Engineer: The target is a bacterial bifunctional 3-hydroxydecanoyl-ACP dehydratase/trans-2-decenoyl-ACP isomerase.

Target sequence: MKYSDFLKTDRFSLEELLAFSYGHLVDDPPNYFDARLPAPPFLMVDRILSITHTGKRGSVIAEQGVKVDAWFFQCHMPGDPVQPGCLCVDAIWQIVGFYCVWRGARGSGRALGCEEVSFNGQIRPYNKIVRYEVDVKRYAELKESGSSLAIADGRVFVDDELIMTIKNARTGVFKGIVYPDYPRQSPNSKGGMIKRDYE

Starting nanobody, numbered sequentially rather than by an antibody scheme: QVQLQESGGGLEQPGGSLRLSCATSGVTSLILLLGWYRQAPGKQRELVATFVGSSNILYADFVEGRFTISRDNAKNTVYLQMNGLRPEDTAVYYCHAKLLSRGWFIVNDYWGQGTQVTVSS

Analyst: The structures and outcomes here all come from a model, so they are plausible but untested predictions.

Engineer: What does S54A+N56Q in the binder's CDR2 do?

Analyst: The variant is much less likely to bind, by the model. Binder S54 hydrogen-bonds to target E133, and N56 to target D135. Alanine lacks the hydroxyl and glutamine reaches farther, so either could upset these bonds, but the variant has no reliable pose to inspect. The starting design remains the template, our best so far.

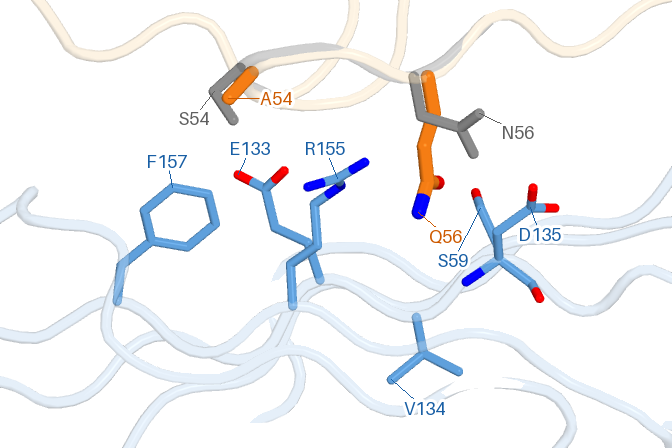
S54A and N56Q near target E133 and D135, with old side chains gray, new ones orange and target residues blue. These views use one predicted model apiece and draw its polar contacts as dashes; the text follows the consensus of the predictions, so the two can differ.

Engineer: And K98L+F105L, in CDR3?

Analyst: Predicted affinity is lower. In the template, K98 forms a salt bridge with target D10, while F105 only grazes target R47 and E63. Leucine cannot keep that bridge, but with the pose uncertain, the cause stays open.

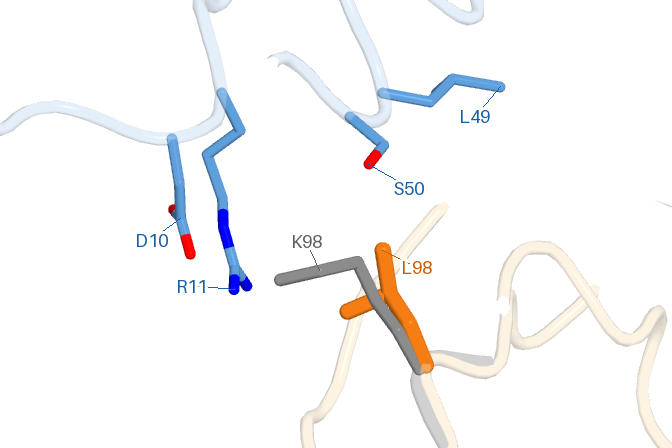
K98L near target D10, R11, L49 and S50, with the variant laid onto the template's pose.

Engineer: How about L33R+S54T+L100Y, one mutation in each CDR?

Analyst: This is expected to be a much stronger binder, and it becomes the template. Y100 keeps leucine's contact with target L49 and adds a hydrogen bond to target E63. Binder T54 preserves the bonds to target E133, rests against it and also bonds to target R155. R33 only brushes target S50 and T52. Elsewhere, F105 settles against target R47 and K98 loses its bridge. Adding polar bonds while keeping the packing probably helps, though no single mutation can take the credit.

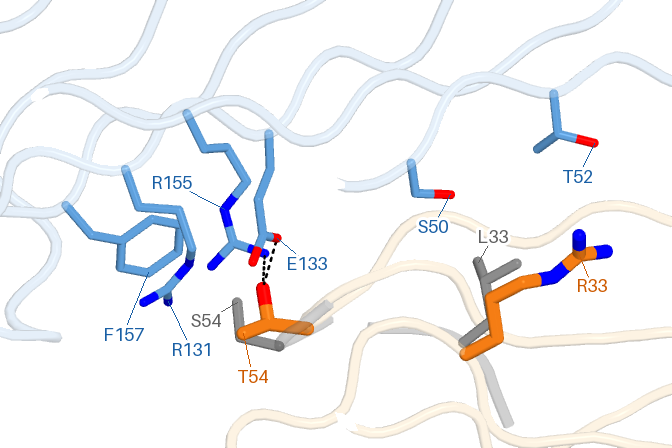
S54T and L33R with target S50, T52, E133, R155 and F157.

Engineer: What happens with L32P+F105L?

Analyst: Predicted affinity falls sharply, so the template stays. L32 in CDR1 lies against the hydrophobic target pair L49 and I61, and F105 against target R47. Proline could remove that CDR1 packing and bend the loop, though the model cannot place this variant reliably.

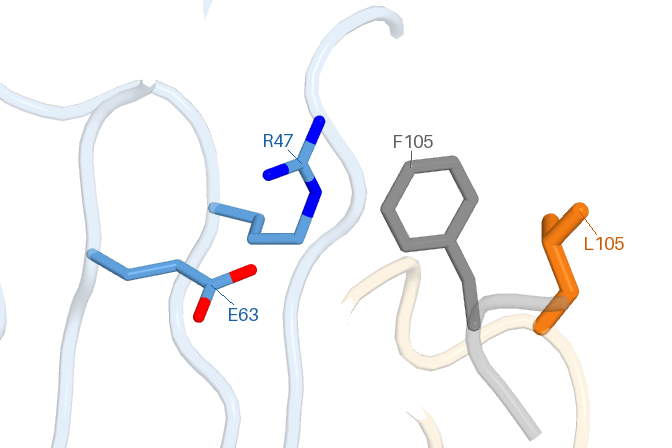
F105L near target R47 and E63, with the variant laid onto the template's pose.

Engineer: Next is S55V+N56G+L58Y, all in CDR2.

Analyst: By the model, it is far less likely to bind. V55 still touches target R155 but loses serine's hydrogen bond. G56 gives up asparagine's contact with target D135 and its bond to the target V134 backbone. Y58 gains bonds to target D135 and the G58 backbone, but the pose shifts, and these apparently fail to compensate.

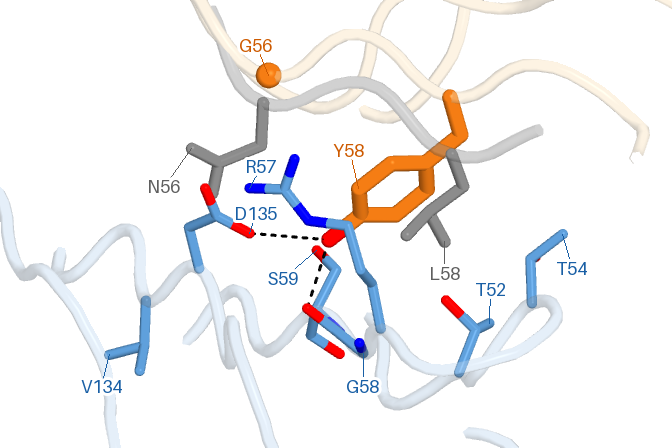
L58Y and N56G with target R57, G58, S59, V134 and D135.

Engineer: What about L32F+V52I+Y100F?

Analyst: Expect a much weaker binder, with no dependable pose. L32 and V52 both meet target I61, so enlarging them together may crowd that spot. F100 also lacks the hydroxyl that bonds to target E63.

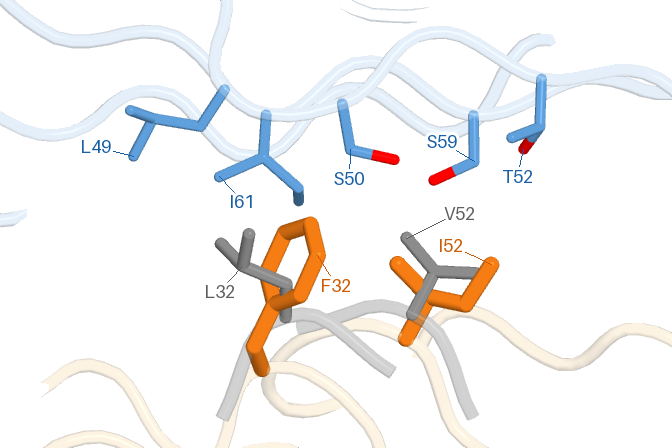
V52I and L32F with target L49, S59 and I61.

Engineer: And T54I+F105M?

Analyst: Predicted affinity drops. Binder I54 keeps the backbone bond to target E133 and the contact with target F157, but loses threonine's side-chain bonds to E133 and R155. M105 hardly reaches target R47. Either loss could contribute.

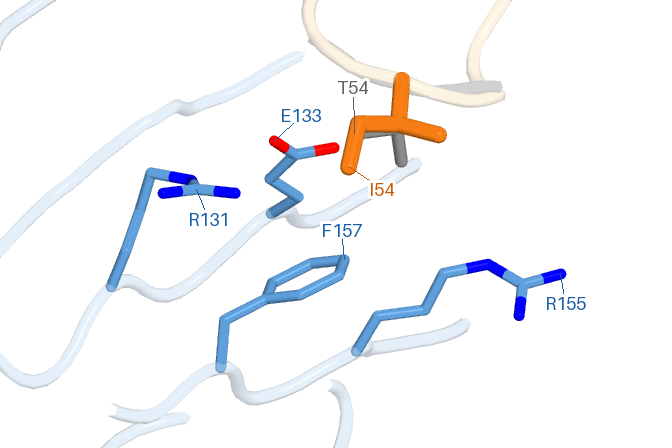
T54I with target R131, E133, R155 and F157.

Engineer: How does S55D+N56L+Y100H fare?

Analyst: It is expected to bind much more weakly. D55 makes a salt bridge with target R155, H100 retains the bond to target E63, and R33 gains a bridge to target D10. However, L56 loses the bond to target V134, and binder T54 stops nestling against target E133 and F157. The fit of CDR2 may matter more than extra charge pairs.

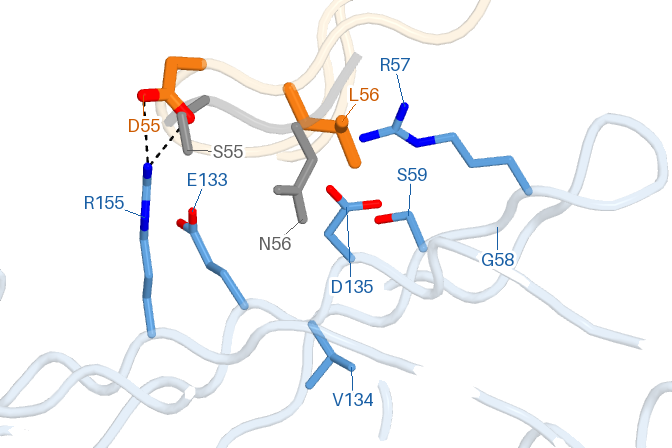
N56L and S55D with target E133, V134, D135 and R155.

Engineer: What does N56D+Y100G give?

Analyst: A lower predicted affinity. D56 gains a salt bridge with target R155 but puts a negative charge beside target D135. G100 abandons target L49 and E63, and binder R102 loses its own bridge to E63. Both the repulsion and the loosened CDR3 are plausible causes.

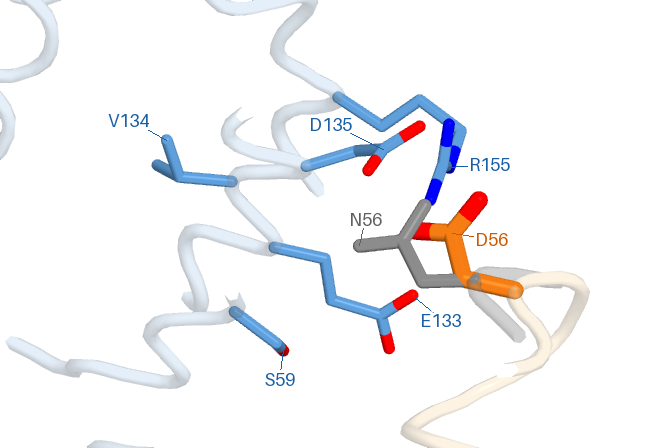
N56D with target V134, D135 and R155.

Engineer: And V52T+T54Y in CDR2?

Analyst: Predicted affinity is essentially unchanged, so the template stands. Binder T52 trades valine's contact with target I61 for a hydrogen bond to target S59. Y54 loses the side-chain bonds but keeps the backbone bond to target E133 and the contact with F157. K98 also regains its bridge to target D10, so gains and losses may cancel. Threonine's hydroxyl at binder position 54 seems dispensable in this combination.

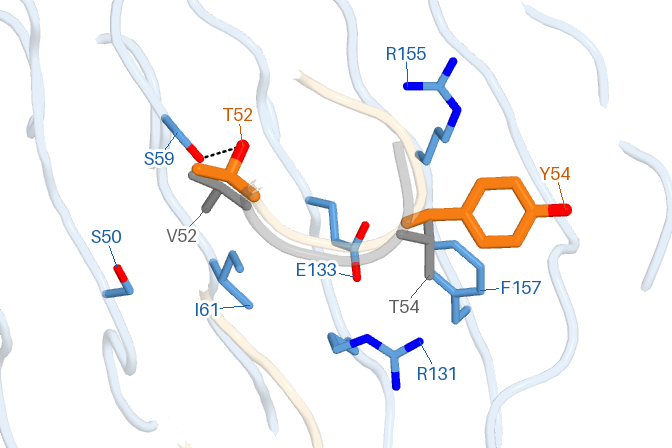
T54Y and V52T with target S59, I61, E133 and F157.

Engineer: What about L30M+S101Q+F105L?

Analyst: This one is more likely to bind, by the model, and is the new template. M30 lies against target R131 as leucine did, and position 101 has no lasting contact either way. L105 stays against target R47 and adds a backbone bond to target R11, while K98 recovers its bridge to target D10. CDR3 may sit better, and the earlier setbacks involving F105L could reflect its companion mutations.

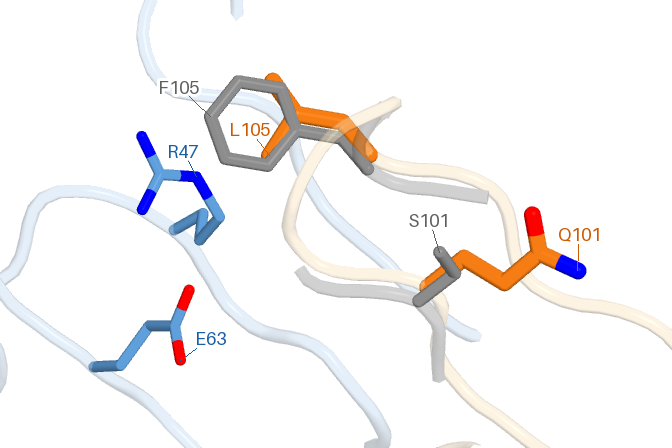
F105L and S101Q with target R47 and E63.

Engineer: Now N56I+Y100F+R102K.

Analyst: Predicted affinity is far lower, and the pose moves. I56 spreads over target S59, E133, V134 and D135, bringing a nonpolar group to a largely polar patch. F100 loses target E63. R102 had a bridge to E63 and rested on target I129, whereas K102 holds neither. Losing E63 from both positions is probably costly.

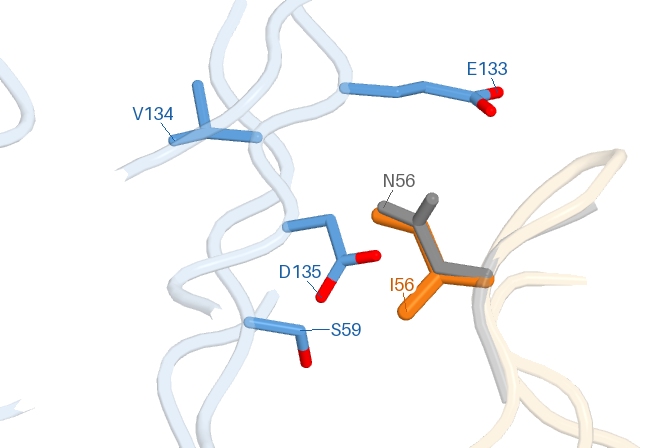
N56I with target S59, E133, V134 and D135.

Engineer: How about N56F+L58I+L105I?

Analyst: The model makes binding much less likely. F56 touches more of the target, including acidic E133, D135 and D153, which are poor partners for a nonpolar ring. I58 loses target R57, I105 loses the backbone bond to target R11, and binder Y59 loses its backbone bond to target T54. The wider contact seems not to repay these losses.

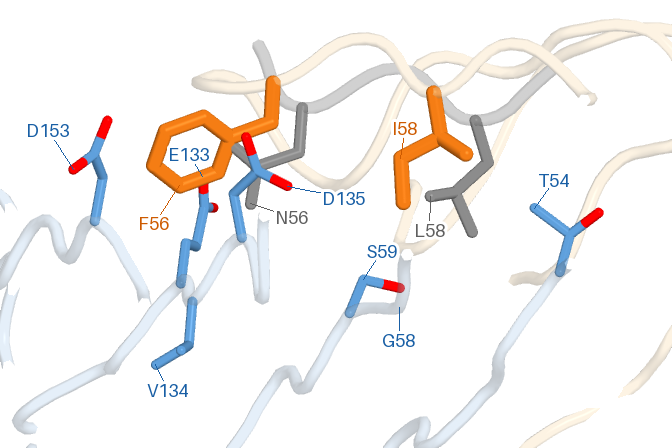
N56F and L58I with target G58, S59, E133, D135 and D153.

Engineer: And N56L+Y59M+R102K?

Analyst: It should be a far weaker binder, the model predicts. L56 still touches target D135 but offers it no polar group. M59 only skims target T54, without the backbone bond. K102 swaps the bridge to target E63 for one to target D160 and sits near positive target R131, so keeping the charge does not preserve arginine's contacts.

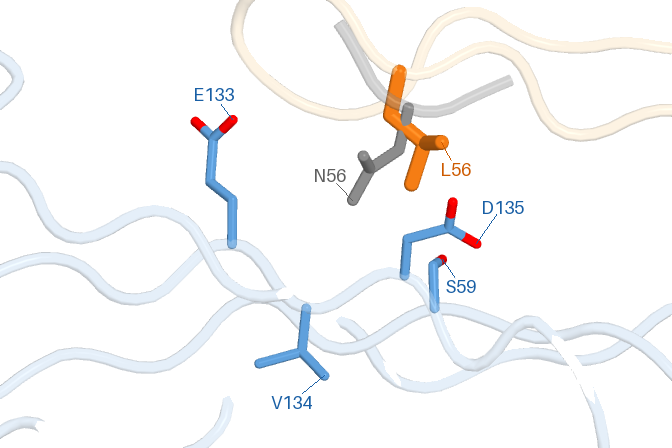
N56L with target S59, E133, V134 and D135.

Engineer: What comes of Y59F+Y100N?

Analyst: A steep drop in predicted affinity, and no trustworthy pose. Binder Y59 bonds to target T54 through its backbone, which phenylalanine could do in principle. N100 is probably too short to cover target L49 and reach E63 as tyrosine does.

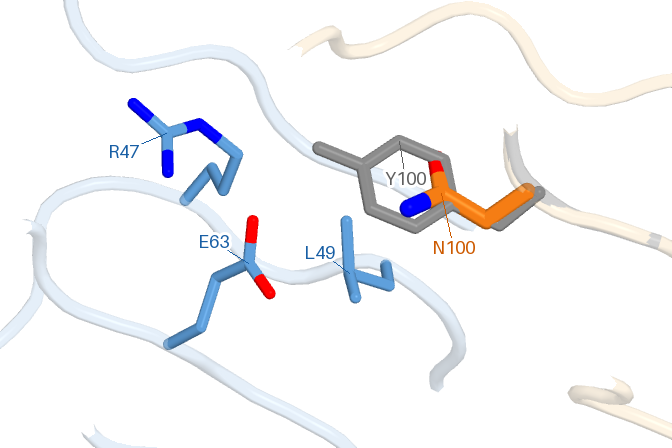
Y100N with target R47, L49 and E63.

Engineer: What about V52L+Y59F?

Analyst: It is less likely to bind, by the model. L52 moves off target I61 toward target T52, F59 loses the backbone bond to target T54, and K98's bridge disappears. That backbone bond also vanished with methionine, suggesting that tyrosine helps position the binder's backbone.

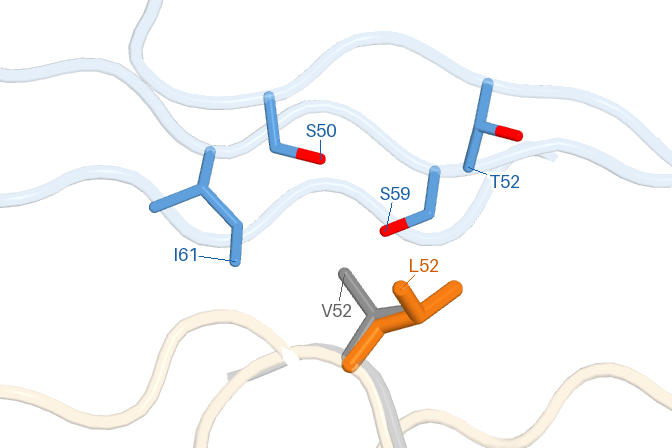
V52L with target S50, T52, S59 and I61.

Engineer: And M30L+N56F+R102I?

Analyst: Predicted affinity is much lower. L30 keeps the contact with target R131, but F56 again lies across target E133 and D135, and I102 lets go of target E63 and I129. Binder T54 also loses its close fit against E133. The changes at 56 and 102 are the likelier causes.

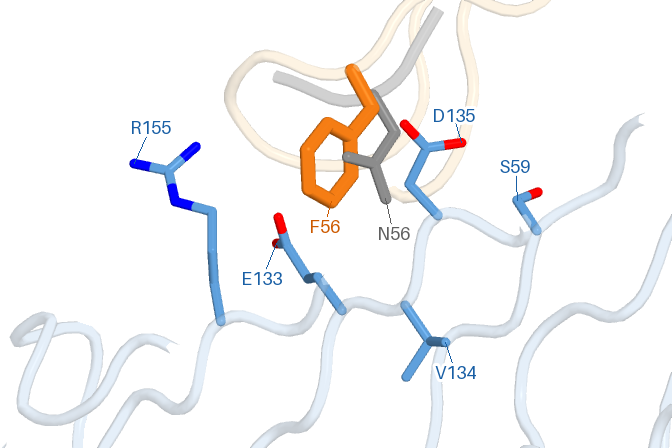
N56F with target E133, V134, D135 and R155.

Engineer: What does K98L+G103S do in CDR3?

Analyst: It is expected to be a stronger binder and becomes the template. L98 gives up the bridge to target D10 and only lightly meets target R11, L49 and S50. Position 103 makes no consistent contact before or after. Elsewhere, N56 hydrogen-bonds to target D135, and binder L47, in the framework, and L58 both lean on target T54. The binder may be seated better, though the local contacts don't explain why. K98L fared differently with F105L on the starting design, so context seems to matter.

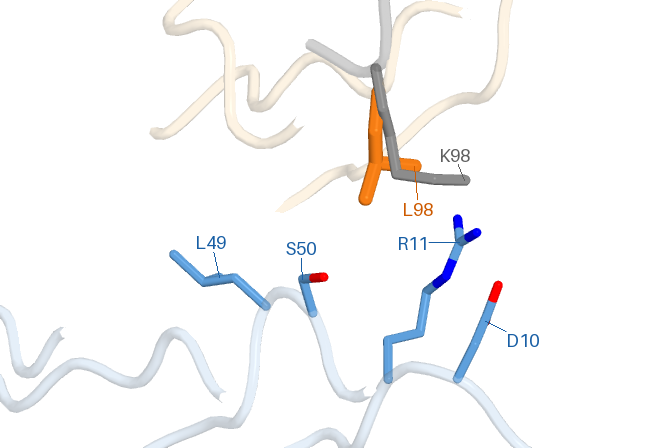
K98L with target D10, R11, L49 and S50.

Engineer: Which design is best overall?

Analyst: That one, carrying L30M+L33R+S54T+K98L+L100Y+S101Q+G103S+F105L. Its predicted affinity is far higher than the starting design's, and its interface is modelled with confidence.

Final sequence: QVQLQESGGGLEQPGGSLRLSCATSGVTSMILRLGWYRQAPGKQRELVATFVGTSNILYADFVEGRFTISRDNAKNTVYLQMNGLRPEDTAVYYCHALLYQRSWLIVNDYWGQGTQVTVSS

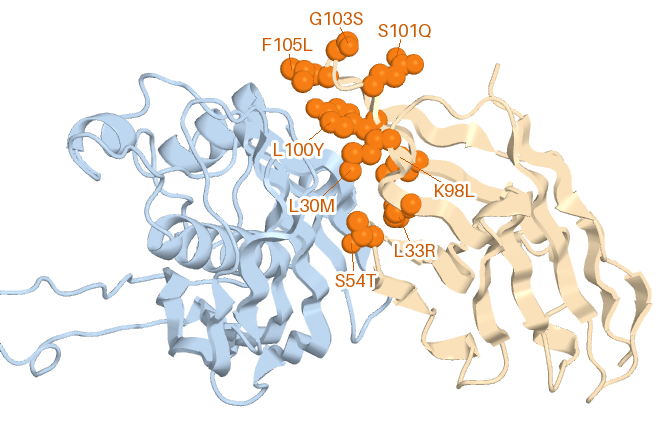
The whole final complex, with the target pale blue, the binder pale orange and side chains that differ from the start as orange spheres.

Engineer: So what does this target want from a binder?

Analyst: The predictions favor moderate-sized hydrophobic side chains on its L49 and I61, supplied by binder L32 and V52, with polar partners around them. In CDR3, they favor Y100 spanning target L49 and E63, R102 pairing with E63, L105 against target R47, and V107 and D109 holding target R11. In CDR2, they favor T54 at target E133 and F157, S55 at target R155, neutral, polar N56 at target D135, and L58 and Y59 along the target's T54 loop. Binder position 54 has some latitude, and K98's salt bridge appears expendable.

They disfavor replacing binder N56, especially with a hydrophobic residue, as well as changing L32, Y59, Y100 or R102. Every variant that did so has a lower predicted affinity, although each carried several mutations, so these individual preferences remain inferences.